# Designing a nanobody against ribosomal protein uL22

Target, large ribosomal subunit protein uL22 from Actinomycetota: MAEQDTDERIRVKAVAKYVRISPYKARQIADLIRGKDLEEARYITAFSPTSAARVVGKVLESAVANAENNNGLRADDLVVVNCYVDEGPTLKRWRPRALGRATRIRKRTSHITVIVGEREEAKEKGRRGRGRRSVRKRKG

Starting nanobody: QVQLVETGGGLVQPGGSLRLSCTASGFTGRINAATWYRQAPGKQRELVAVILGGDNKTNYTDSVRGRFTISRDNTKNMVYLQMNSLKPEDTAVYYCNVGSVSSWGQGTQVTVSS

A model of the two together, with the target as the first chain:
Amino acid sequence: MAEQDTDERIRVKAVAKYVRISPYKARQIADLIRGKDLEEARYITAFSPTSAARVVGKVLESAVANAENNNGLRADDLVVVNCYVDEGPTLKRWRPRALGRATRIRKRTSHITVIVGEREEAKEKGRRGRGRRSVRKRKG
Amino acid sequence: QVQLVETGGGLVQPGGSLRLSCTASGFTGRINAATWYRQAPGKQRELVAVILGGDNKTNYTDSVRGRFTISRDNTKNMVYLQMNSLKPEDTAVYYCNVGSVSSWGQGTQVTVSS
Repeated sequence: MAEQDTDERIRVKAVAKYVRISPYKARQIADLIRGKDLEEARYITAFSPTSAARVVGKVLESAVANAENNNGLRADDLVVVNCYVDEGPTLKRWRPRALGRATRIRKRTSHITVIVGEREEAKEKGRRGRGRRSVRKRKG
Repeated sequence: QVQLVETGGGLVQPGGSLRLSCTASGFTGRINAATWYRQAPGKQRELVAVILGGDNKTNYTDSVRGRFTISRDNTKNMVYLQMNSLKPEDTAVYYCNVGSVSSWGQGTQVTVSS
């Protein structure tokens, strides 16, 4: 009944698979941006001082580009609807050691998903700021 | 439902110190990441500091670097902001945000004035 149903809202995702970042470190960033407006999510990923933040930020920008280019959505109207990290396969490598030995190293990987969609208010529209486009100069 | 509560603000003279605290009432998980924001009158809310769990990696906006220290206590699910050498420009309402919590608390007012 009272229903701006989420079924009608466009949600757009991007996924980066096999990222060589531990799931724990990626989830720290995912948790910070989940539910945030796009502008704030961008700020968080740029501000956070880890390689995981840079990677999550790239996935975020891919989701935004998909939303803009493929679905006609405006970046100003986007929020991070969800962001989550699945554990990917652990990559196993050998590190050469002295005396002909080798040591096994394990590199964890992640699959990072960012989903963006329109804010409910933006879909309702009424871009009430439109009348402010004109520059009303005031001496100051 | 999780509620964020910020405390520790107040009126202080330039050069003074305050320690802000943040609790996440109703939160049952671990705080793996946390942030402090501030909003001065007439300005946008700005990110002041971030702390990322385990390794306690931090970052600060340039205007507070060297003066503010973000920290957390996982045994109490508390996040702190130690503010030293306060300046009038630090006057703002300060807000915390933690992990997956999408709501904002009421914030705590910090006023630095002669």

The target's site combines hydrophobic helix residues (Ile29, Leu32, Ile44, Phe47) with Tyr24, Lys25, Gln28, Asp31, Glu40 and Tyr43, bordered by loops at Arg34–Lys36 and Ser48–Thr50. Numbering is sequential along each chain, without an antibody scheme.

All structures and binding outcomes here are predictions, not measurements. Each round makes substitutions in the reference, the best binder so far, beginning with the starting nanobody.

## Round 1

Asparagine 32 to serine, glycine 53 to threonine and serine 100 to lysine: good idea or bad for binding?

Result: Bad idea; predicted binding drops sharply. Binder Asn32 and Gly53 only graze target Tyr24 and Gln28, while Ser100 hydrogen-bonds to target Arg34. The variant cannot be docked reliably, so the cause is unclear.

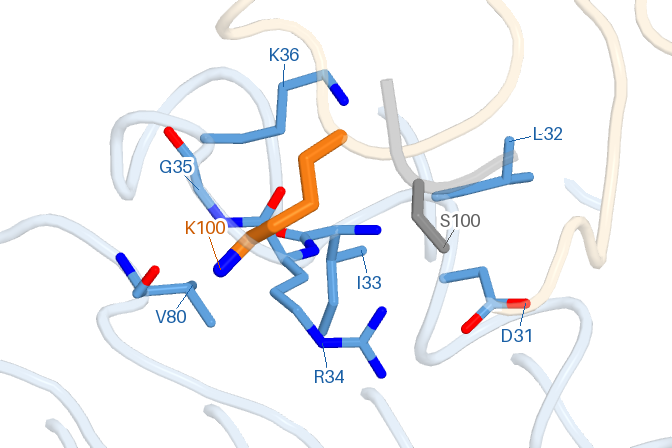
Serine 100 to lysine, overlaid on the reference pose near target Asp31 and Arg34, with the old side chain gray, the new orange and target residues blue. Here and below, any dashes link polar atoms that lie close in one sampled model; some don't hold up in repeat predictions, and the text doesn't count them.

## Round 2

True or false: asparagine 32 to phenylalanine, alanine 33 to isoleucine and asparagine 59 to serine would boost affinity.

Result: False; predicted affinity plunges, and no dependable complex emerges. Binder Ala33 in CDR1 sits against target Gln28 and Leu32, where isoleucine may not fit. Serine may also be too short to keep Asn59's hydrogen bond to the target's Phe47 backbone.

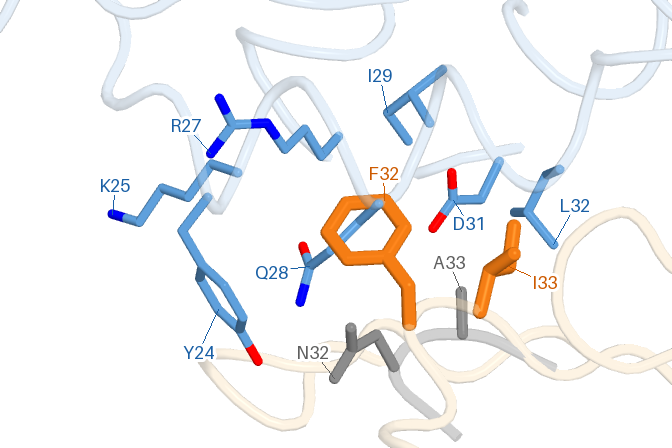
Alanine 33 to isoleucine and asparagine 32 to phenylalanine, overlaid on the reference pose near target Tyr24, Gln28 and Leu32.

## Round 3

With asparagine 32 to leucine, lysine 57 to alanine and glycine 99 to leucine, does binding go down?

Result: Yes, predicted binding falls steeply, leaving the pose uncertain. All three original residues touch the target only lightly, with Gly99 in CDR3 near target Asp31 and Leu32. Those contacts do not explain the loss.

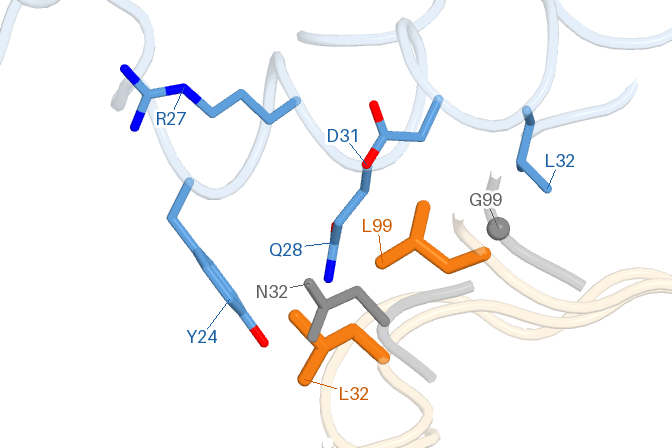
Glycine 99 to leucine and asparagine 32 to leucine, near target Tyr24, Asp31 and Leu32.

## Round 4

Valine 50 to glycine, asparagine 97 to methionine and glycine 99 to glutamine: good idea or bad?

Result: Bad idea; modelled binding is far weaker, with no trustworthy pose. Glycine removes the CDR2 side chain resting on target Phe47, and methionine is poorly suited to replace Asn97's hydrogen bond to target Lys36. Either could matter.

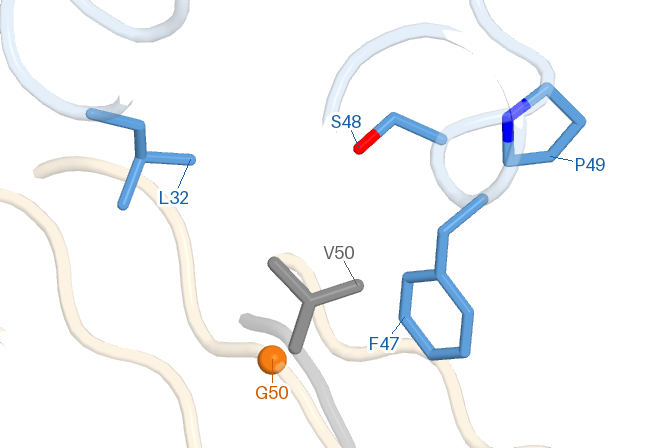
Valine 50 to glycine, near target Leu32 and Phe47.

## Round 5

True or false: asparagine 32 to aspartate, leucine 52 to tryptophan and glycine 54 to isoleucine would raise affinity.

Result: False; computed affinity falls a long way, and placement is unreliable. In CDR2, Leu52 nestles against target Gln28 and Ile29, and Gly54's backbone hydrogen-bonds to target Tyr24. Two bulkier residues may crowd this helix.

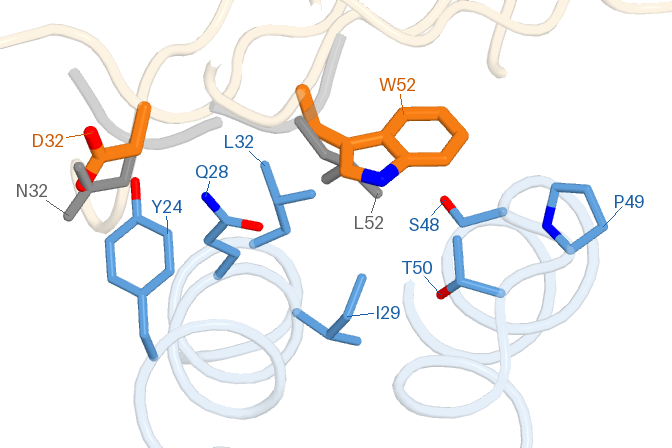
Leucine 52 to tryptophan and asparagine 32 to aspartate, near target Tyr24, Gln28 and Ile29.

## Round 6

Given alanine 33 to leucine, alanine 34 to tryptophan and leucine 52 to histidine, does binding go down?

Result: Yes, it is predicted to drop heavily, without a convincing complex. Both alanines lie by target Leu32, where room may be limited, and histidine brings a polar ring to the hydrophobic contact with target Ile29.

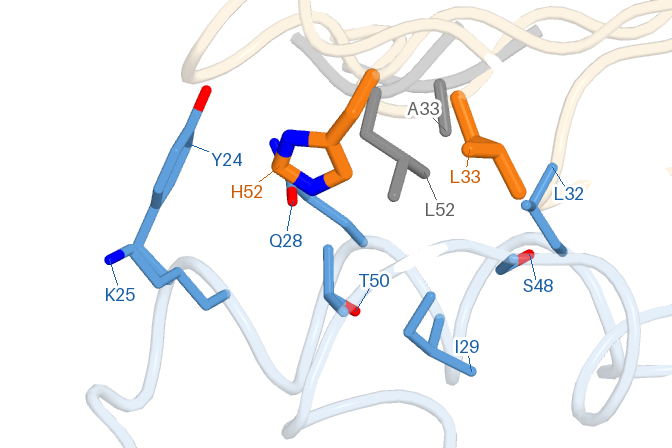
Leucine 52 to histidine and alanine 33 to leucine, overlaid on the reference pose near target Gln28, Ile29 and Leu32.

## Round 7

Alanine 33 to glycine, glycine 54 to alanine and glycine 99 to asparagine: good idea or bad?

Result: Bad idea; predicted binding drops. Without its methyl group, binder position 33 leaves target Gln28 and only brushes Leu32. Ala54 lacks the old backbone bond to target Tyr24, and Asn99 adds no firm contact. Elsewhere, binder Leu52 loses target Gln28 and binder Asn97 loses Lys36, suggesting a broader loosening.

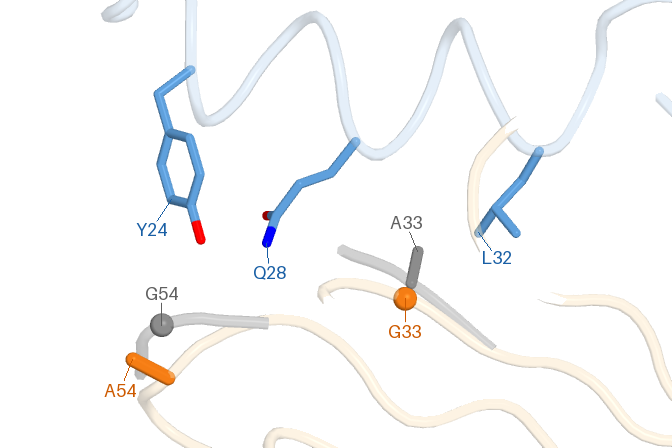
Glycine 54 to alanine and alanine 33 to glycine, near target Tyr24, Gln28 and Leu32.

## Round 8

True or false: alanine 33 to valine, asparagine 59 to aspartate and glycine 99 to alanine would boost affinity.

Result: False; expected affinity is much lower, and the pose is unresolved. Valine adds branching beside target Leu32. Aspartate lacks the amide with which Asn59 probably donates its hydrogen bond to the target's Phe47 backbone.

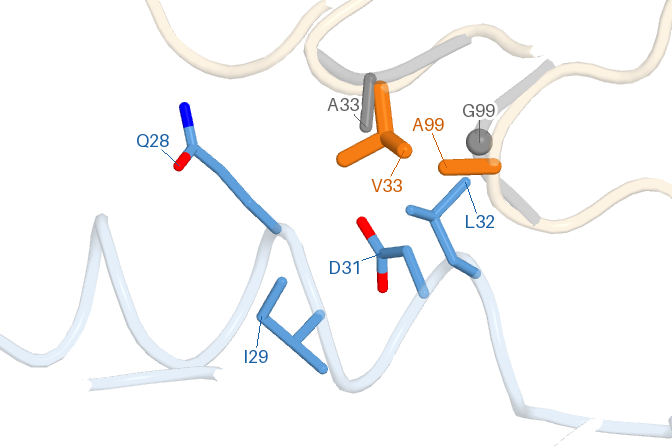
Alanine 33 to valine and glycine 99 to alanine, overlaid on the reference pose near target Gln28, Asp31 and Leu32.

## Round 9

With valine 50 to leucine, glycine 54 to alanine and serine 100 to lysine, does binding go down?

Result: No, predicted binding goes up, and this variant becomes the reference. Leu50 keeps target Phe47 and reaches Ser48. Ala54 trades the bond to target Tyr24 for close contact with Tyr24, Lys25 and Gln28, and the backbones of binder residues 53 and 54 now hydrogen-bond to Gln28. Lys100 gives up target Arg34 to lie against the oppositely charged Asp31.

The fit seems closer, but no single substitution can claim the gain. Ala54 and Lys100 each appeared in a losing variant, so their company matters.

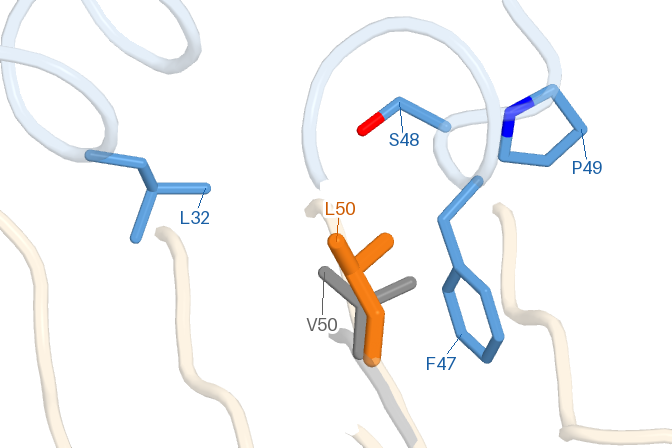
Valine 50 to leucine, near target Phe47 and Ser48.

## Round 10

Leucine 50 to glycine, aspartate 55 to tyrosine and glycine 99 to aspartate: good idea or bad?

Result: Bad idea; predicted binding falls drastically, with no credible docking. Glycine again strips hydrophobic cover from target Phe47. Tyrosine removes the charge of binder Asp55, which in the reference forms a salt bridge with target Lys25 and a hydrogen bond with Gln28.

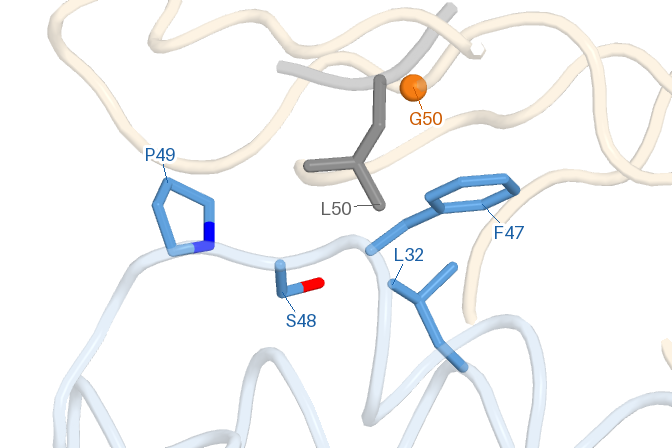
Leucine 50 to glycine, near target Phe47 and Ser48.

## Round 11

True or false: asparagine 32 to aspartate, alanine 54 to glycine and glycine 99 to serine would raise affinity.

Result: False; modelled affinity goes down. Asp32 keeps the reference's hydrogen bond to target Tyr24 and adds a backbone bond to Gln28, while Ser99 stays peripheral. Gly54, however, merely skims target Tyr24, losing Lys25 and Gln28, and binder Lys57 leaves target Thr50. The missing methyl is a plausible cause.

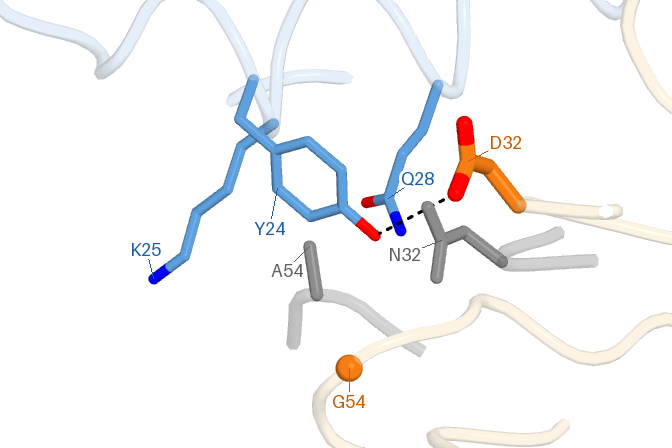
Asparagine 32 to aspartate and alanine 54 to glycine, near target Tyr24, Lys25 and Gln28.

## Round 12

Given arginine 30 to phenylalanine, leucine 50 to isoleucine and glycine 53 to threonine, does binding go down?

Result: No, computed binding rises, making this the new reference. Phe30 grazes target Tyr24, where arginine had no lasting contact, and Ile50 retains target Phe47 and Ser48. Thr53 loses the backbone bond to target Gln28, and binder Asn59 stops leaning on Phe47 but still bonds to its backbone. These contacts do not account for the gain.

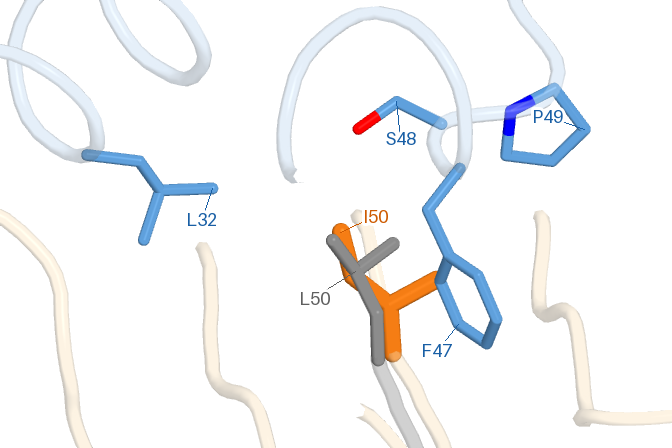
Leucine 50 to isoleucine, near target Phe47 and Ser48.

## Round 13

Leucine 52 to glutamine, aspartate 55 to serine and glycine 99 to lysine: good idea or bad?

Result: Bad idea; expected binding is far weaker, and the pose is in doubt. Glutamine puts a polar group where Leu52 meets target Gln28, Ile29 and Ser48. Serine lacks Asp55's reach and negative charge beside target Lys25.

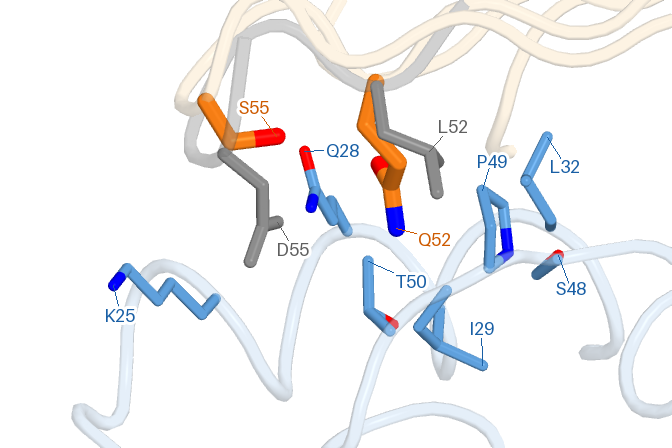
Leucine 52 to glutamine and aspartate 55 to serine, overlaid on the reference pose near target Lys25, Gln28 and Ile29.

## Round 14

True or false: phenylalanine 30 to tyrosine, asparagine 97 to lysine and lysine 100 to arginine would boost affinity.

Result: False; predicted affinity drops sharply, and no reliable complex forms. The substitutions at 30 and 100 are conservative. The likelier suspect is Lys97, which swaps a hydrogen-bond partner of target Lys36 for a like charge.

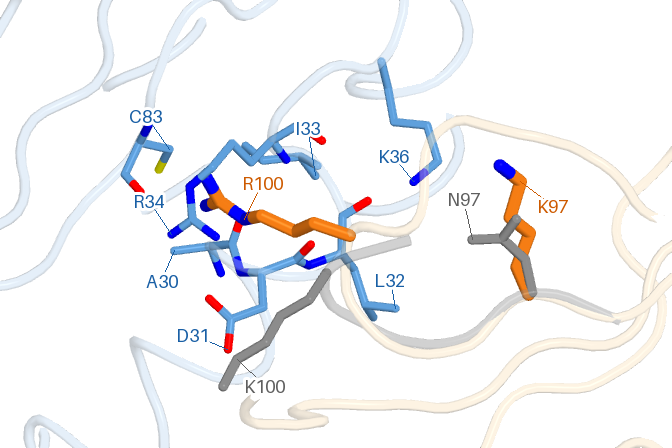
Lysine 100 to arginine and asparagine 97 to lysine, overlaid on the reference pose near target Asp31, Arg34 and Lys36.

## Round 15

With phenylalanine 30 to tryptophan, aspartate 55 to leucine and asparagine 59 to arginine, does binding go down?

Result: Yes, modelled binding falls steeply. Trp30 makes no lasting contact. Leu55 still meets target Lys25 and Thr50 but loses the hydrogen bond to Gln28, while Arg59 keeps the bond to target Phe47's backbone.

In the framework, Tyr37 loses target Glu40 and Leu47 loses its backbone bond to target Tyr43. The binder may have shifted, and new contacts from its residues 32, 50 and 52 evidently do not compensate.

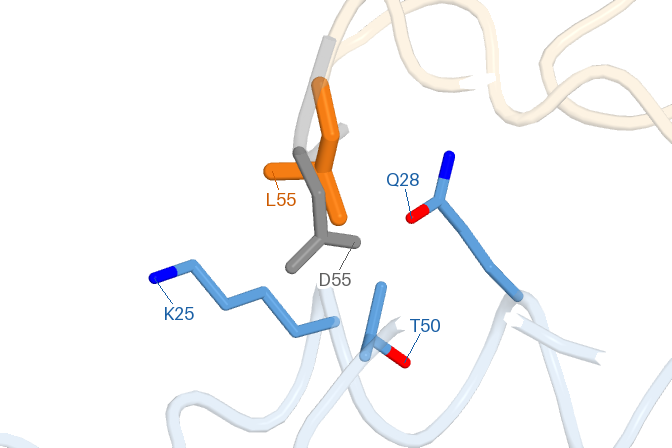
Aspartate 55 to leucine, near target Lys25, Gln28 and Thr50.

## Round 16

Isoleucine 50 to valine, leucine 52 to methionine and lysine 100 to arginine: good idea or bad?

Result: Bad idea; computed binding drops. Val50 loses target Ser48, Met52 extends to target Leu32 and Thr50, and Arg100 preserves the contacts with target Asp31. Binder Ala54 and Asp55 both leave target Lys25, and Asp55 loses its bond to Gln28. Methionine's wider reach may come at its neighbors' expense.

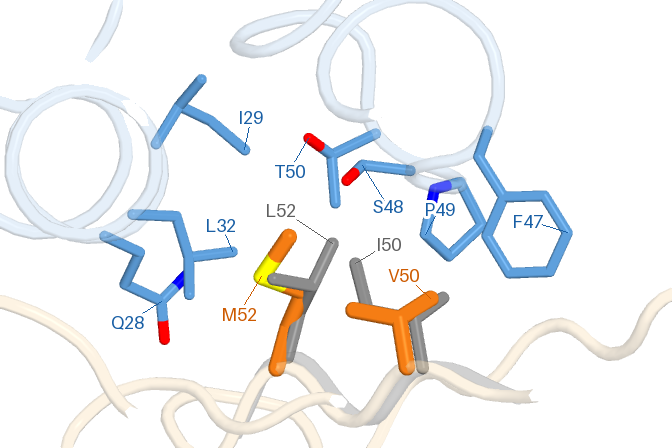
Leucine 52 to methionine and isoleucine 50 to valine, near target Ile29, Leu32, Phe47 and Ser48.

## Round 17

True or false: alanine 54 to leucine, lysine 57 to asparagine and asparagine 97 to proline would raise affinity.

Result: False; predicted affinity goes down. Leu54 keeps target Tyr24 and Lys25 but loses Gln28, and binder Asp55 loses its hold on target Lys25, Gln28 and Thr50, as though the larger neighbor displaces the loop. Asn57 still meets target Thr50, but Pro97 forfeits the bond to target Lys36.

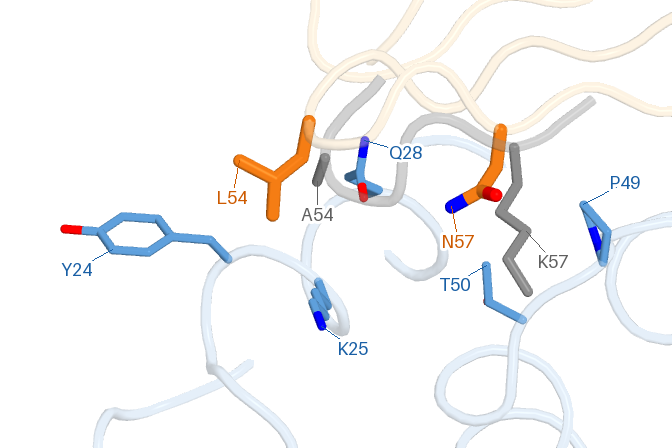
Alanine 54 to leucine and lysine 57 to asparagine, near target Tyr24, Lys25, Gln28 and Thr50.

## Round 18

Given alanine 33 to phenylalanine, aspartate 55 to serine and lysine 100 to histidine, does binding go down?

Result: Yes, expected binding plunges, with no dependable pose. Phenylalanine probably crowds target Leu32, serine removes the negative charge beside target Lys25, and histidine offers target Asp31 a shorter, mostly neutral partner.

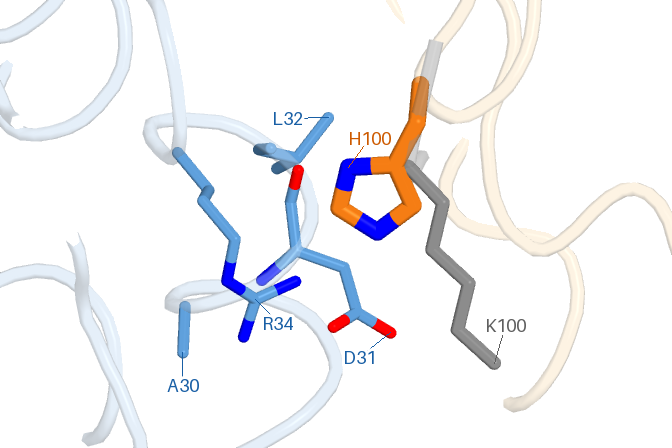
Lysine 100 to histidine, near target Asp31 and Arg34.

## What the target wants

The best design comes from round 12 and carries Phe30, Ile50, Thr53, Ala54 and Lys100. It is predicted to bind far better than the start, with a confidently modelled interface.

Final sequence: QVQLVETGGGLVQPGGSLRLSCTASGFTGFINAATWYRQAPGKQRELVAIILTADNKTNYTDSVRGRFTISRDNTKNMVYLQMNSLKPEDTAVYYCNVGKVSSWGQGTQVTVSS

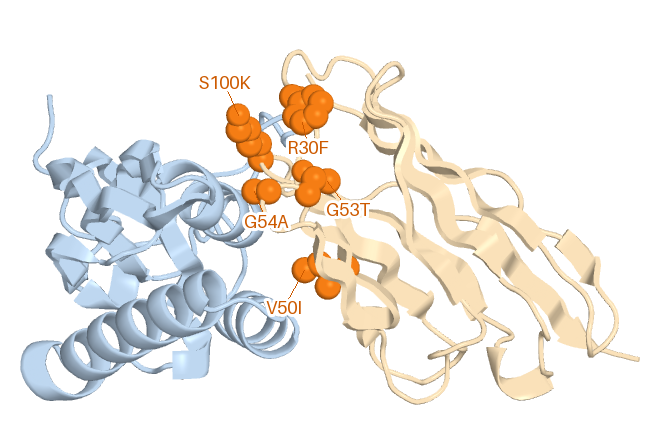
The final complex, with the target pale blue, the binder pale orange and side chains that differ from the start as orange spheres.

Because substitutions come in groups, preferences at single positions are inferences. The predictions favor an aliphatic center: isoleucine or leucine at binder position 50 against target Phe47 and Ser48, and Leu52 against target Ile29. Small side chains suit the helix face, with Ala33 on target Leu32 and Ala54 among target Tyr24, Lys25 and Gln28.

Around this center, they favor polar partners: binder Asp55 for target Lys25 and Gln28, Asn32 by target Tyr24, Asn59 for the target's Phe47 backbone, Asn97 for target Lys36 and Lys100 by target Asp31. Framework Tyr37 and Leu47, never substituted, hold target Glu40 and the Tyr43–Ile44–Phe47 patch.

The predictions argue against bulk at binder positions 33 and 54, glycine at 50, polar or aromatic residues at 52, loss of the acid at 55 and positive charge at 97. Every variant replacing Gly99 also fares worse, although its light contacts do not explain why.